Changing an antibody Fv against a BC1872 family protein

The target is a BC1872 family protein from Brevibacillus fortis: MTEKQIIETLATKGMEWELGRHAGELFWFEKGLLKTKEKDWNPLQNIADAWQVVEKIKEQTHFFVLSYAEDNEKYAWQADFDDVSVQKIGTGMTVQEAICNAALKVVTLTKR

The starting Fv, numbered sequentially along each chain: VH: EVQLQQSGAELVKPGASVKLSCTSSGFTSKIAVMQWVKQRPEEGLEWIGRINTATGRIKYDPKFQGKATITVDTSSNTAYLQLNSLTSEDTALYYCTRGPPSDPDIMAYWGQGTLVTVSA VL: DIQMTQSPASLSASVGETVTITCRASGNIDDELSWFQQKQGKSPQLLVYSASNLADGVPSRFSGSGSGTQYSLKINSLQPEDFGTYYCQHYITIPATFGGGTKLEIK

Modelled complex:
Amino acid sequence: MTEKQIIETLATKGMEWELGRHAGELFWFEKGLLKTKEKDWNPLQNIADAWQVVEKIKEQTHFFVLSYAEDNEKYAWQADFDDVSVQKIGTGMTVQEAICNAALKVVTLTKR
Amino acid sequence: EVQLQQSGAELVKPGASVKLSCTSSGFTSKIAVMQWVKQRPEEGLEWIGRINTATGRIKYDPKFQGKATITVDTSSNTAYLQLNSLTSEDTALYYCTRGPPSDPDIMAYWGQGTLVTVSA
Amino acid sequence: DIQMTQSPASLSASVGETVTITCRASGNIDDELSWFQQKQGKSPQLLVYSASNLADGVPSRFSGSGSGTQYSLKINSLQPEDFGTYYCQHYITIPATFGGGTKLEIK
Repeated sequence: MTEKQIIETLATKGMEWELGRHAGELFWFEKGLLKTKEKDWNPLQNIADAWQVVEKIKEQTHFFVLSYAEDNEKYAWQADFDDVSVQKIGTGMTVQEAICNAALKVVTLTKR
Repeated sequence: EVQLQQSGAELVKPGASVKLSCTSSGFTSKIAVMQWVKQRPEEGLEWIGRINTATGRIKYDPKFQGKATITVDTSSNTAYLQLNSLTSEDTALYYCTRGPPSDPDIMAYWGQGTLVTVSA
Repeated sequence: DIQMTQSPASLSASVGETVTITCRASGNIDDELSWFQQKQGKSPQLLVYSASNLADGVPSRFSGSGSGTQYSLKINSLQPEDFGTYYCQHYITIPATFGGGTKLEIK
């Protein structure tokens, strides 16, 4: 998946946001309420945006852990979303990447 | 070189327990998902369960709940599979597997297998 | 639990032929599917993960495809060393079940 595809998947399937136009620009909307400009939301690079994803997914998975191990810089961060029948683990060089990679695995479950 | 080295073959009596080991070497990350797989003679593969070594959380196939116990010793990079109340149905090869750091959930690396034979 | 139905159970083919092995999942597994090869007396080896990604060192004559509940492993230009048993596995939910296997015999 491309970075753009990851962001769009997390916005739509993760946050349950819909894309729409307002004043000639693209925005993310939650149940008709304006949230943020489409171009300004990036959980792969912005920790606050990544944390919005964590908070939303925690509504459906009851265990979340971030772990850090210095022994591999490229995959130093681990995010684990866990529940009874689910354990999805993402890794990355940054905590945002780990969160997003784990979240992608979880949000593909919500429409199943 | 990346390796998963499993303990040697076991010959055991019905009703006994056995504890199998799987030691990792050559991996660049101690954070891993270790998984166990059963294969009876001339049969297919059965998933037993997995452990996240960073959190200690374990998942089992319900069929193995109570039969199998998965543990890990992170200081020695060793995962364990204990099998309880052995019967002839437990005679099998037991494999350990591990994912790469980039995707811990896949079974990229496999041990050589440990044969457990349950014989009266 | 998601069940994996693998077909055919056995297959005979000649060197140089192209063969296709299929797996059907009882529910959507969203490309979280691996293919393994097990040669007689050896451990299974990962061929494909995420439905279509070749594992390191796997020859390009192997390819995975499919989506949703239907997945395939294709072997182009079959070689003598491709003899063995092939398994699919989903890993979308617990338990991460395997298909029943396909025994590939070389004529």

All structures and outcomes here are computed predictions, not laboratory measurements.

The first trial makes heavy-chain N52T and light-chain I92V. Asn52 hydrogen-bonds to target Gln78 and Asp80, while Ile92 rests against target Leu109. The modelled interface improves, and both changes enter the running best. Thr52 bonds to target Gln87 instead. Val92 gives up Leu109, but light-chain Asp30 now meets it and light-chain Asn28 reaches target Thr110, so the smaller valine may let the neighboring loop settle closer.

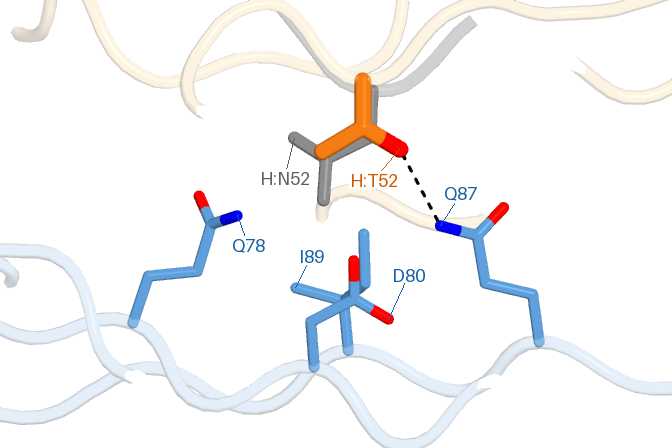
Heavy-chain N52T, old side chain gray and new orange, with target Gln78, Asp80, Gln87 and Ile89 in blue. Dashes in these pictures mark polar contacts in a single prediction; the discussion ignores those that don't recur across predictions.

Heavy-chain D103L and light-chain N28I come next. Asp103 forms a salt bridge with target Lys105, and Asn28 hydrogen-bonds to target Thr110. The pair is predicted to be neutral and is set aside. Neither hydrophobic replacement can make those bonds, which suggests they are dispensable.

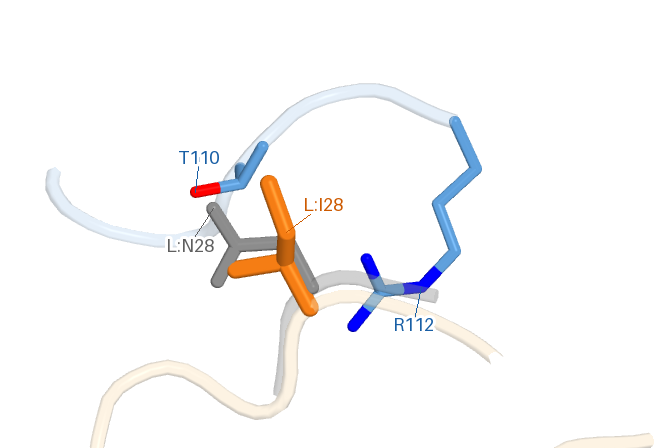
Light-chain N28I beside target Thr110 and Arg112.

Heavy-chain S29G and R50Y replace a serine grazing target Asp71 and Asn72 and an arginine bonded to target Gln87. Predicted binding holds level, and neither is kept. Tyr50 also hydrogen-bonds to Gln87, apparently standing in for arginine.

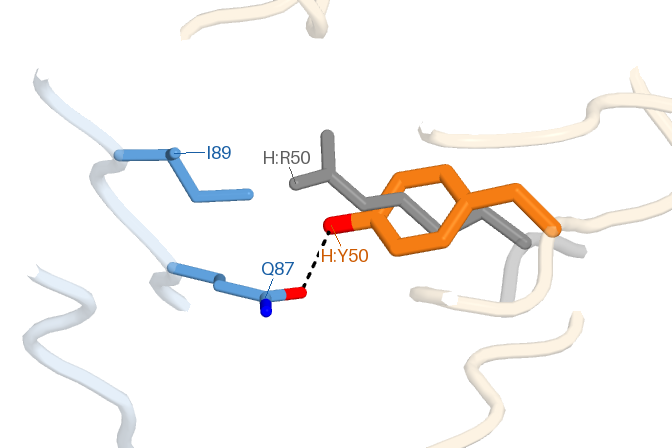
Heavy-chain R50Y with target Gln87 and Ile89.

The fourth trial combines heavy-chain P101L and D105G with light-chain E32H. Pro101 contacts target Tyr75 and Thr91, while Asp105 and Glu32 pair with target Lys105 and Lys88, respectively. A large predicted loss follows, so the running best stands. Both salt bridges vanish, Leu101 lacks the backbone bond to Thr91, and the antibody shifts on the target. Removing acids that face lysines is a likely cause, though a more flexible heavy-chain loop could contribute.

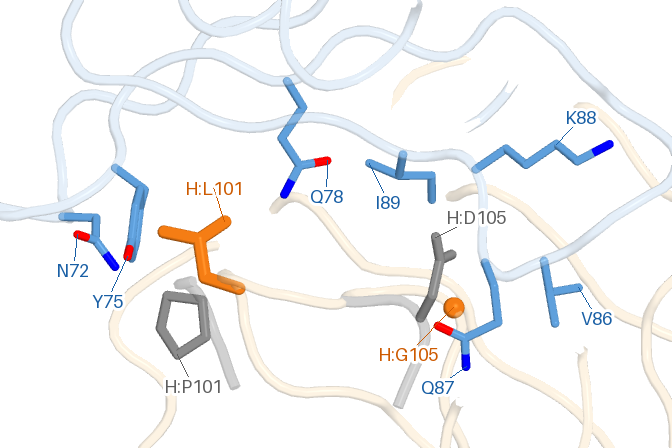
Heavy-chain P101L and D105G among target Asn72, Tyr75, Val86 and Ile89.

Heavy-chain S102F and light-chain V92F enlarge a serine lying against target Tyr75 and a valine whose backbone bonds to target Lys88. They are predicted to weaken binding and are dropped. Phe102 stays on Tyr75 and Phe92 reaches target Thr108 and Leu109, but light-chain Asn28 loses its bond to target Thr110. Bulk at position 92 may displace that neighboring loop.

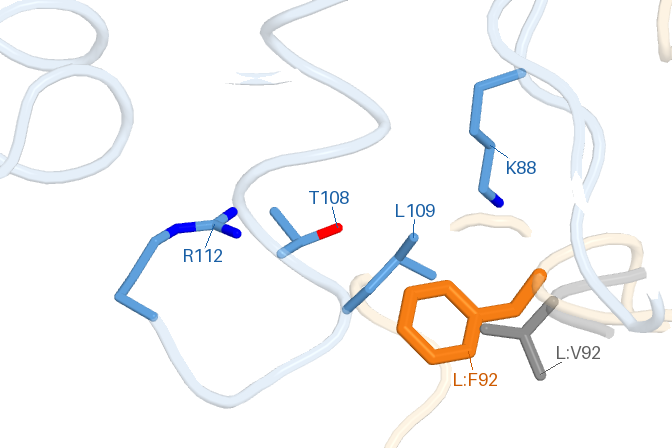
Light-chain V92F near target Lys88, Thr108 and Leu109.

The sixth trial makes heavy-chain T28N and T52K with light-chain I94V. The threonines hydrogen-bond to target Asn72 and Gln87, respectively, and Ile94 pairs backbone to backbone with target Ser85. The modelled interface deteriorates sharply, and nothing is kept. Lys52 gains a salt bridge to target Asp80, but heavy-chain Arg57 and Lys59 lose theirs to target Asp82, and the Ser85 bond disappears. The long lysine probably disturbs an established charge network.

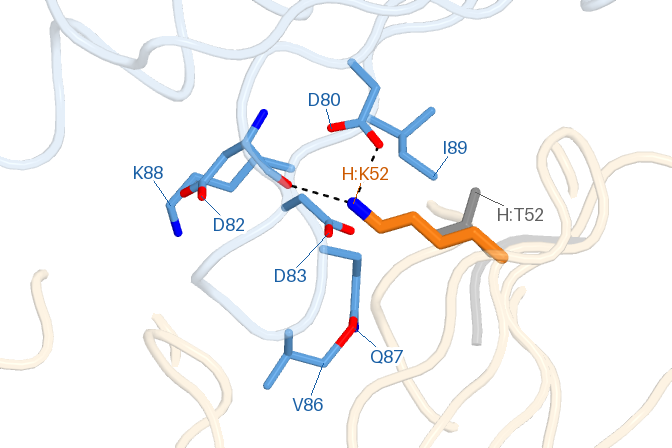
Heavy-chain T52K with target Asp80, Asp82, Gln87 and Ile89.

Heavy-chain K59N and light-chain E32W alter the salt-bridge partners of target Asp82 and Lys88, respectively. This trial is predicted to be strongly deleterious and is discarded. Asn59 only brushes target Gln87, while Trp32 leans on target Lys105 and Leu109. Aromatic contact seems a poor substitute for the charge pairs.

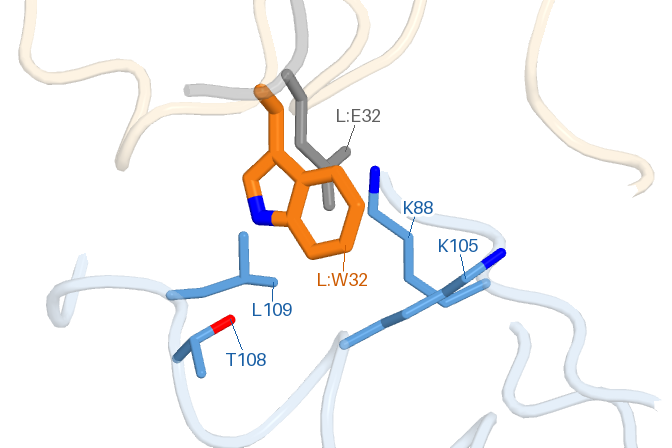
Light-chain E32W near target Lys88, Lys105 and Leu109.

Light-chain N28Y and V92I replace the asparagine on target Thr110 and the valine beside target Lys88. The result is a predicted loss, leaving the running best unchanged. Tyr28 finds no lasting contact. Ile92 regains target Leu109, while light-chain Asp30 lets go of both Leu109 and Thr110, again suggesting that a larger residue at 92 competes with that loop.

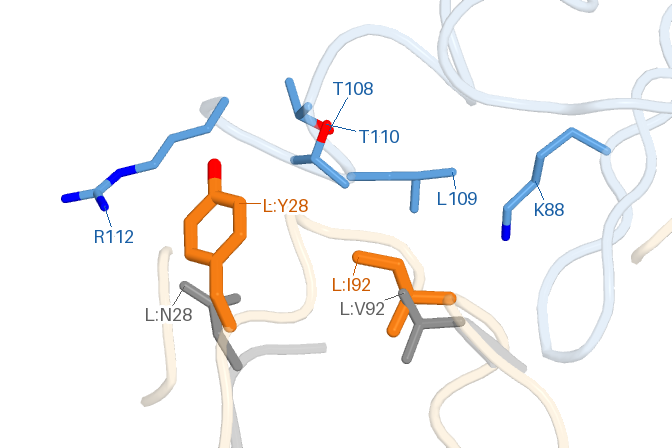
Light-chain V92I and N28Y with target Lys88, Leu109 and Thr110.

Light-chain I29V and Y91F follow. Ile29 scarcely reaches target Arg112, and Tyr91 bonds through its backbone to target Lys88. With little predicted difference, neither is adopted. Val29 has no stable contact, and Phe91 retains the backbone bond, which needs no ring hydroxyl.

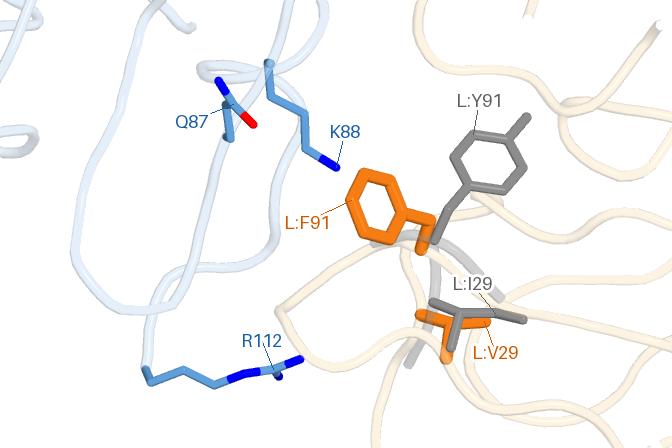
Light-chain Y91F and I29V with target Gln87, Lys88 and Arg112.

The tenth trial makes heavy-chain T28P and I31R. Thr28 bonds to target Asn72, and Ile31 lies across target Ser67, Ala69 and Gln78. The changes are predicted to be neutral and are left behind. Pro28 holds Asn72 through its backbone, and Arg31 bonds to Ser67 and the backbone of target Tyr75 and Ala76. The cost of ordering a long side chain may offset these bonds.

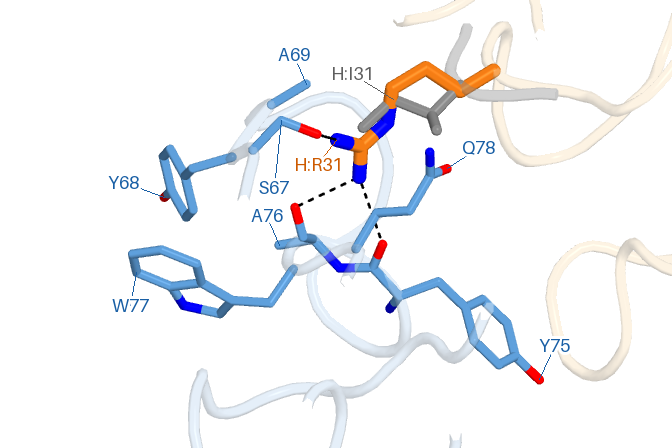
Heavy-chain I31R among target Ser67, Ala69, Tyr75 and Ala76.

Heavy-chain T28S and I31N revisit that threonine on target Asn72 and that isoleucine over target Ser67, Ala69 and Gln78. They are predicted to strengthen binding and join the running best. Ser28 bonds to target Asp71. Asn31 keeps contact with Ala69 and Gln78 while bonding to Ser67 and the backbone of target Ala76. A compact amide plausibly suits this partly polar patch, although either change could supply the gain.

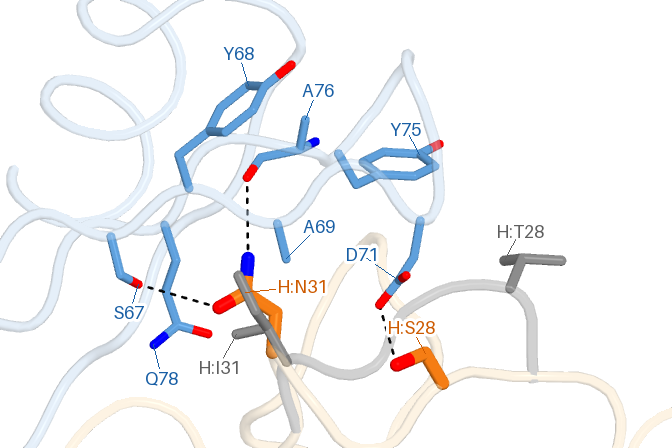
Heavy-chain I31N and T28S with target Ser67, Ala69, Asp71, Ala76 and Gln78.

Heavy-chain S102F returns alongside light-chain Y91L. Ser102 touches target Tyr75, and the Tyr91 backbone bonds to target Lys88. Predicted binding is about the same, so the running best stays. Phe102 adds a backbone bond to target Thr91, while Leu91 loses the Lys88 bond. These effects may cancel, or Phe102 may simply be tolerated, which would implicate light-chain V92F in the fifth trial.

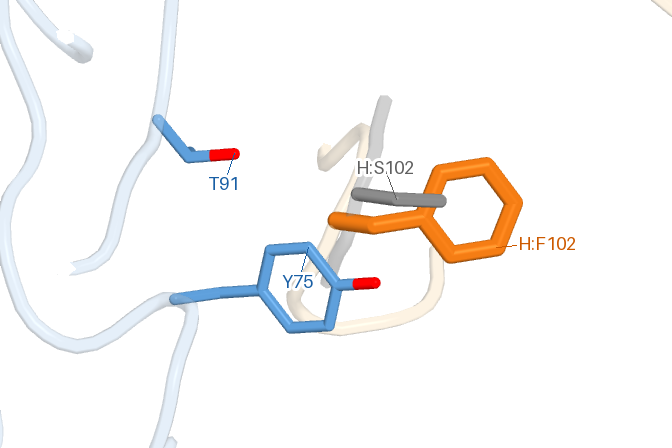
Heavy-chain S102F beside target Tyr75 and Thr91.

Heavy-chain T55M and light-chain Y91D change residues contacting target Val65 and Lys88, respectively. Neither a gain nor a loss is predicted, and both are set aside. Met55 remains on Val65. Asp91 adds a salt bridge to Lys88, but light-chain Val92 loses its backbone bond there, so the lysine may merely trade partners.

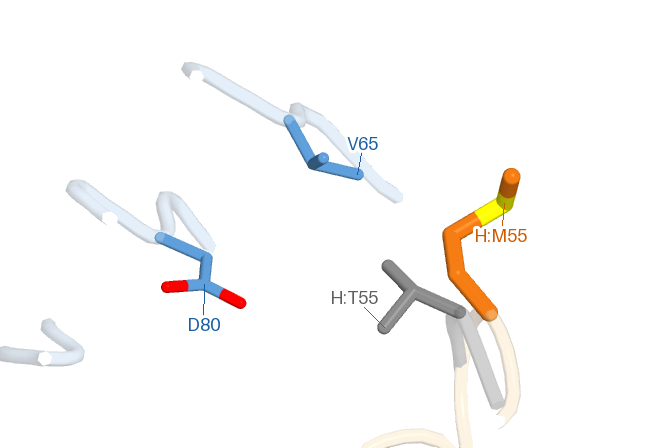
Heavy-chain T55M near target Val65 and Asp80.

The fourteenth trial combines heavy-chain S28Y and T52I with light-chain Y91W. The old residues hydrogen-bond to target Asp71, Gln87 and Lys88, respectively. The modelled interface deteriorates, and the changes are dropped. Trp91 preserves its backbone bond, but Tyr28 only skims the target and Ile52 touches Gln87 without bonding. Losing the small hydroxyl side chains is a plausible cause.

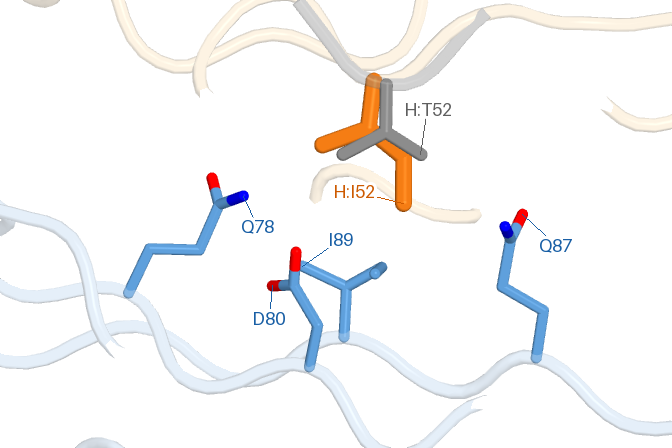
Heavy-chain T52I with target Gln78, Asp80, Gln87 and Ile89.

Heavy-chain K59L and D105Y replace the partners of target Asp82 and Lys105, which also bond to the target backbone at Asp83 and Ile89. The predicted loss is large, and neither is kept. No reliable bound arrangement emerges, so new contacts cannot be described. The result fits the earlier signs that these charges anchor the antibody.

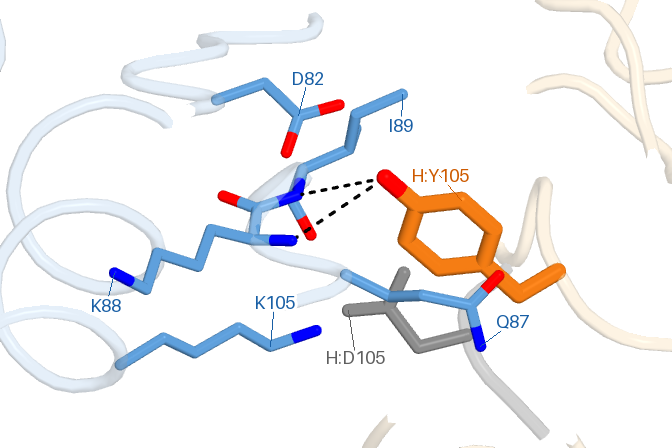
Heavy-chain D105Y with target Lys88, Ile89 and Lys105.

Next are heavy-chain N31Y, T52E and S102T. Asn31 bonds to target Ser67 and Ala76, Thr52 bonds to target Gln87, and Ser102 meets target Tyr75. The set is predicted to weaken binding greatly and is discarded. Thr102 stays on Tyr75, but Tyr31 retains only contact with target Ala69. Glu52 bonds to target Gln78 and Gln87 yet sits close to target Asp80. Charge repulsion and the lost Asn31 bonds may both contribute.

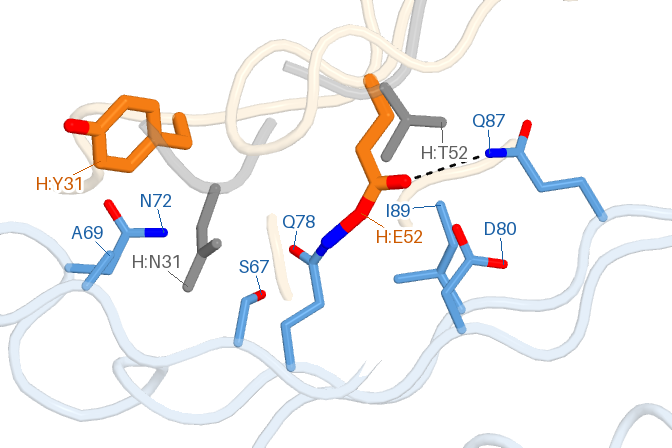
Heavy-chain N31Y and T52E among target Ser67, Ala69, Gln78, Asp80 and Gln87.

The seventeenth trial makes heavy-chain A54P and D103E with light-chain I94Y. Ala54 lightly contacts target Ser67 and Gln78, Asp103 pairs with target Lys105, and Ile94 sits on target Ser85. The combination is predicted to be beneficial and is carried forward. Pro54 settles against Ser67, Glu103 keeps the salt bridge, and Tyr94 preserves the Ser85 backbone bond while lying against target Gln87. Added packing with the anchors intact may explain the gain, though no single change can be credited.

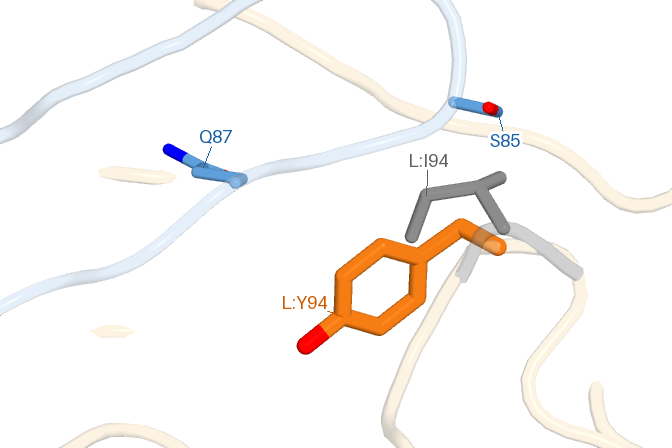
Light-chain I94Y beside target Ser85 and Gln87.

The overall best design carries heavy-chain T28S, I31N, N52T, A54P and D103E with light-chain I92V and I94Y, for a large predicted gain over the start.

Its sequence: VH: EVQLQQSGAELVKPGASVKLSCTSSGFSSKNAVMQWVKQRPEEGLEWIGRITTPTGRIKYDPKFQGKATITVDTSSNTAYLQLNSLTSEDTALYYCTRGPPSEPDIMAYWGQGTLVTVSA VL: DIQMTQSPASLSASVGETVTITCRASGNIDDELSWFQQKQGKSPQLLVYSASNLADGVPSRFSGSGSGTQYSLKINSLQPEDFGTYYCQHYVTYPATFGGGTKLEIK

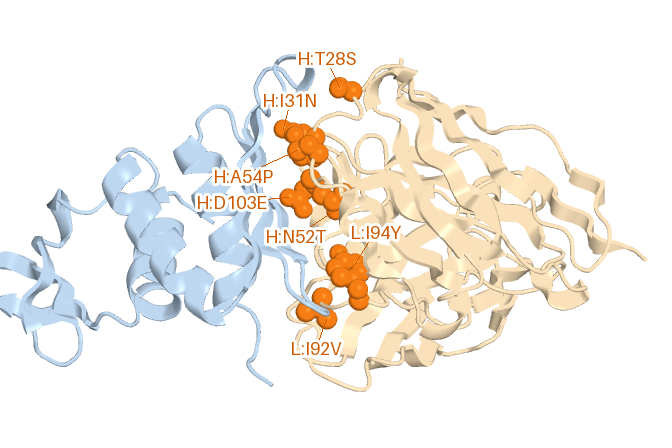
The whole final complex, target pale blue and binder pale orange, with side chains that differ from the start as orange spheres.

Against this target, the predictions favor complementary charges: heavy-chain Arg57 and Lys59 at target Asp82, heavy-chain Asp105 at target Lys105, and light-chain Glu32 at target Lys88. Every trial replacing Lys59, Asp105 or Glu32 brings a large predicted loss, although none changes one alone. The acid at heavy-chain 103 appears less important.

Across the target's strands, the predictions favor compact hydrogen-bonding residues, with heavy-chain Asn31 at target Ser67 and heavy-chain Thr52 at target Gln87, supported by packing from heavy-chain Pro54 and light-chain Tyr94. Light-chain 91 and 92 hold target Lys88 through their backbones, with 91 tolerating varied side chains and 92 faring best as a small valine. The predictions argue against stripping the anchoring charges, placing a charged or purely hydrophobic residue at heavy-chain 52, and trading well-placed polar contacts for bulk.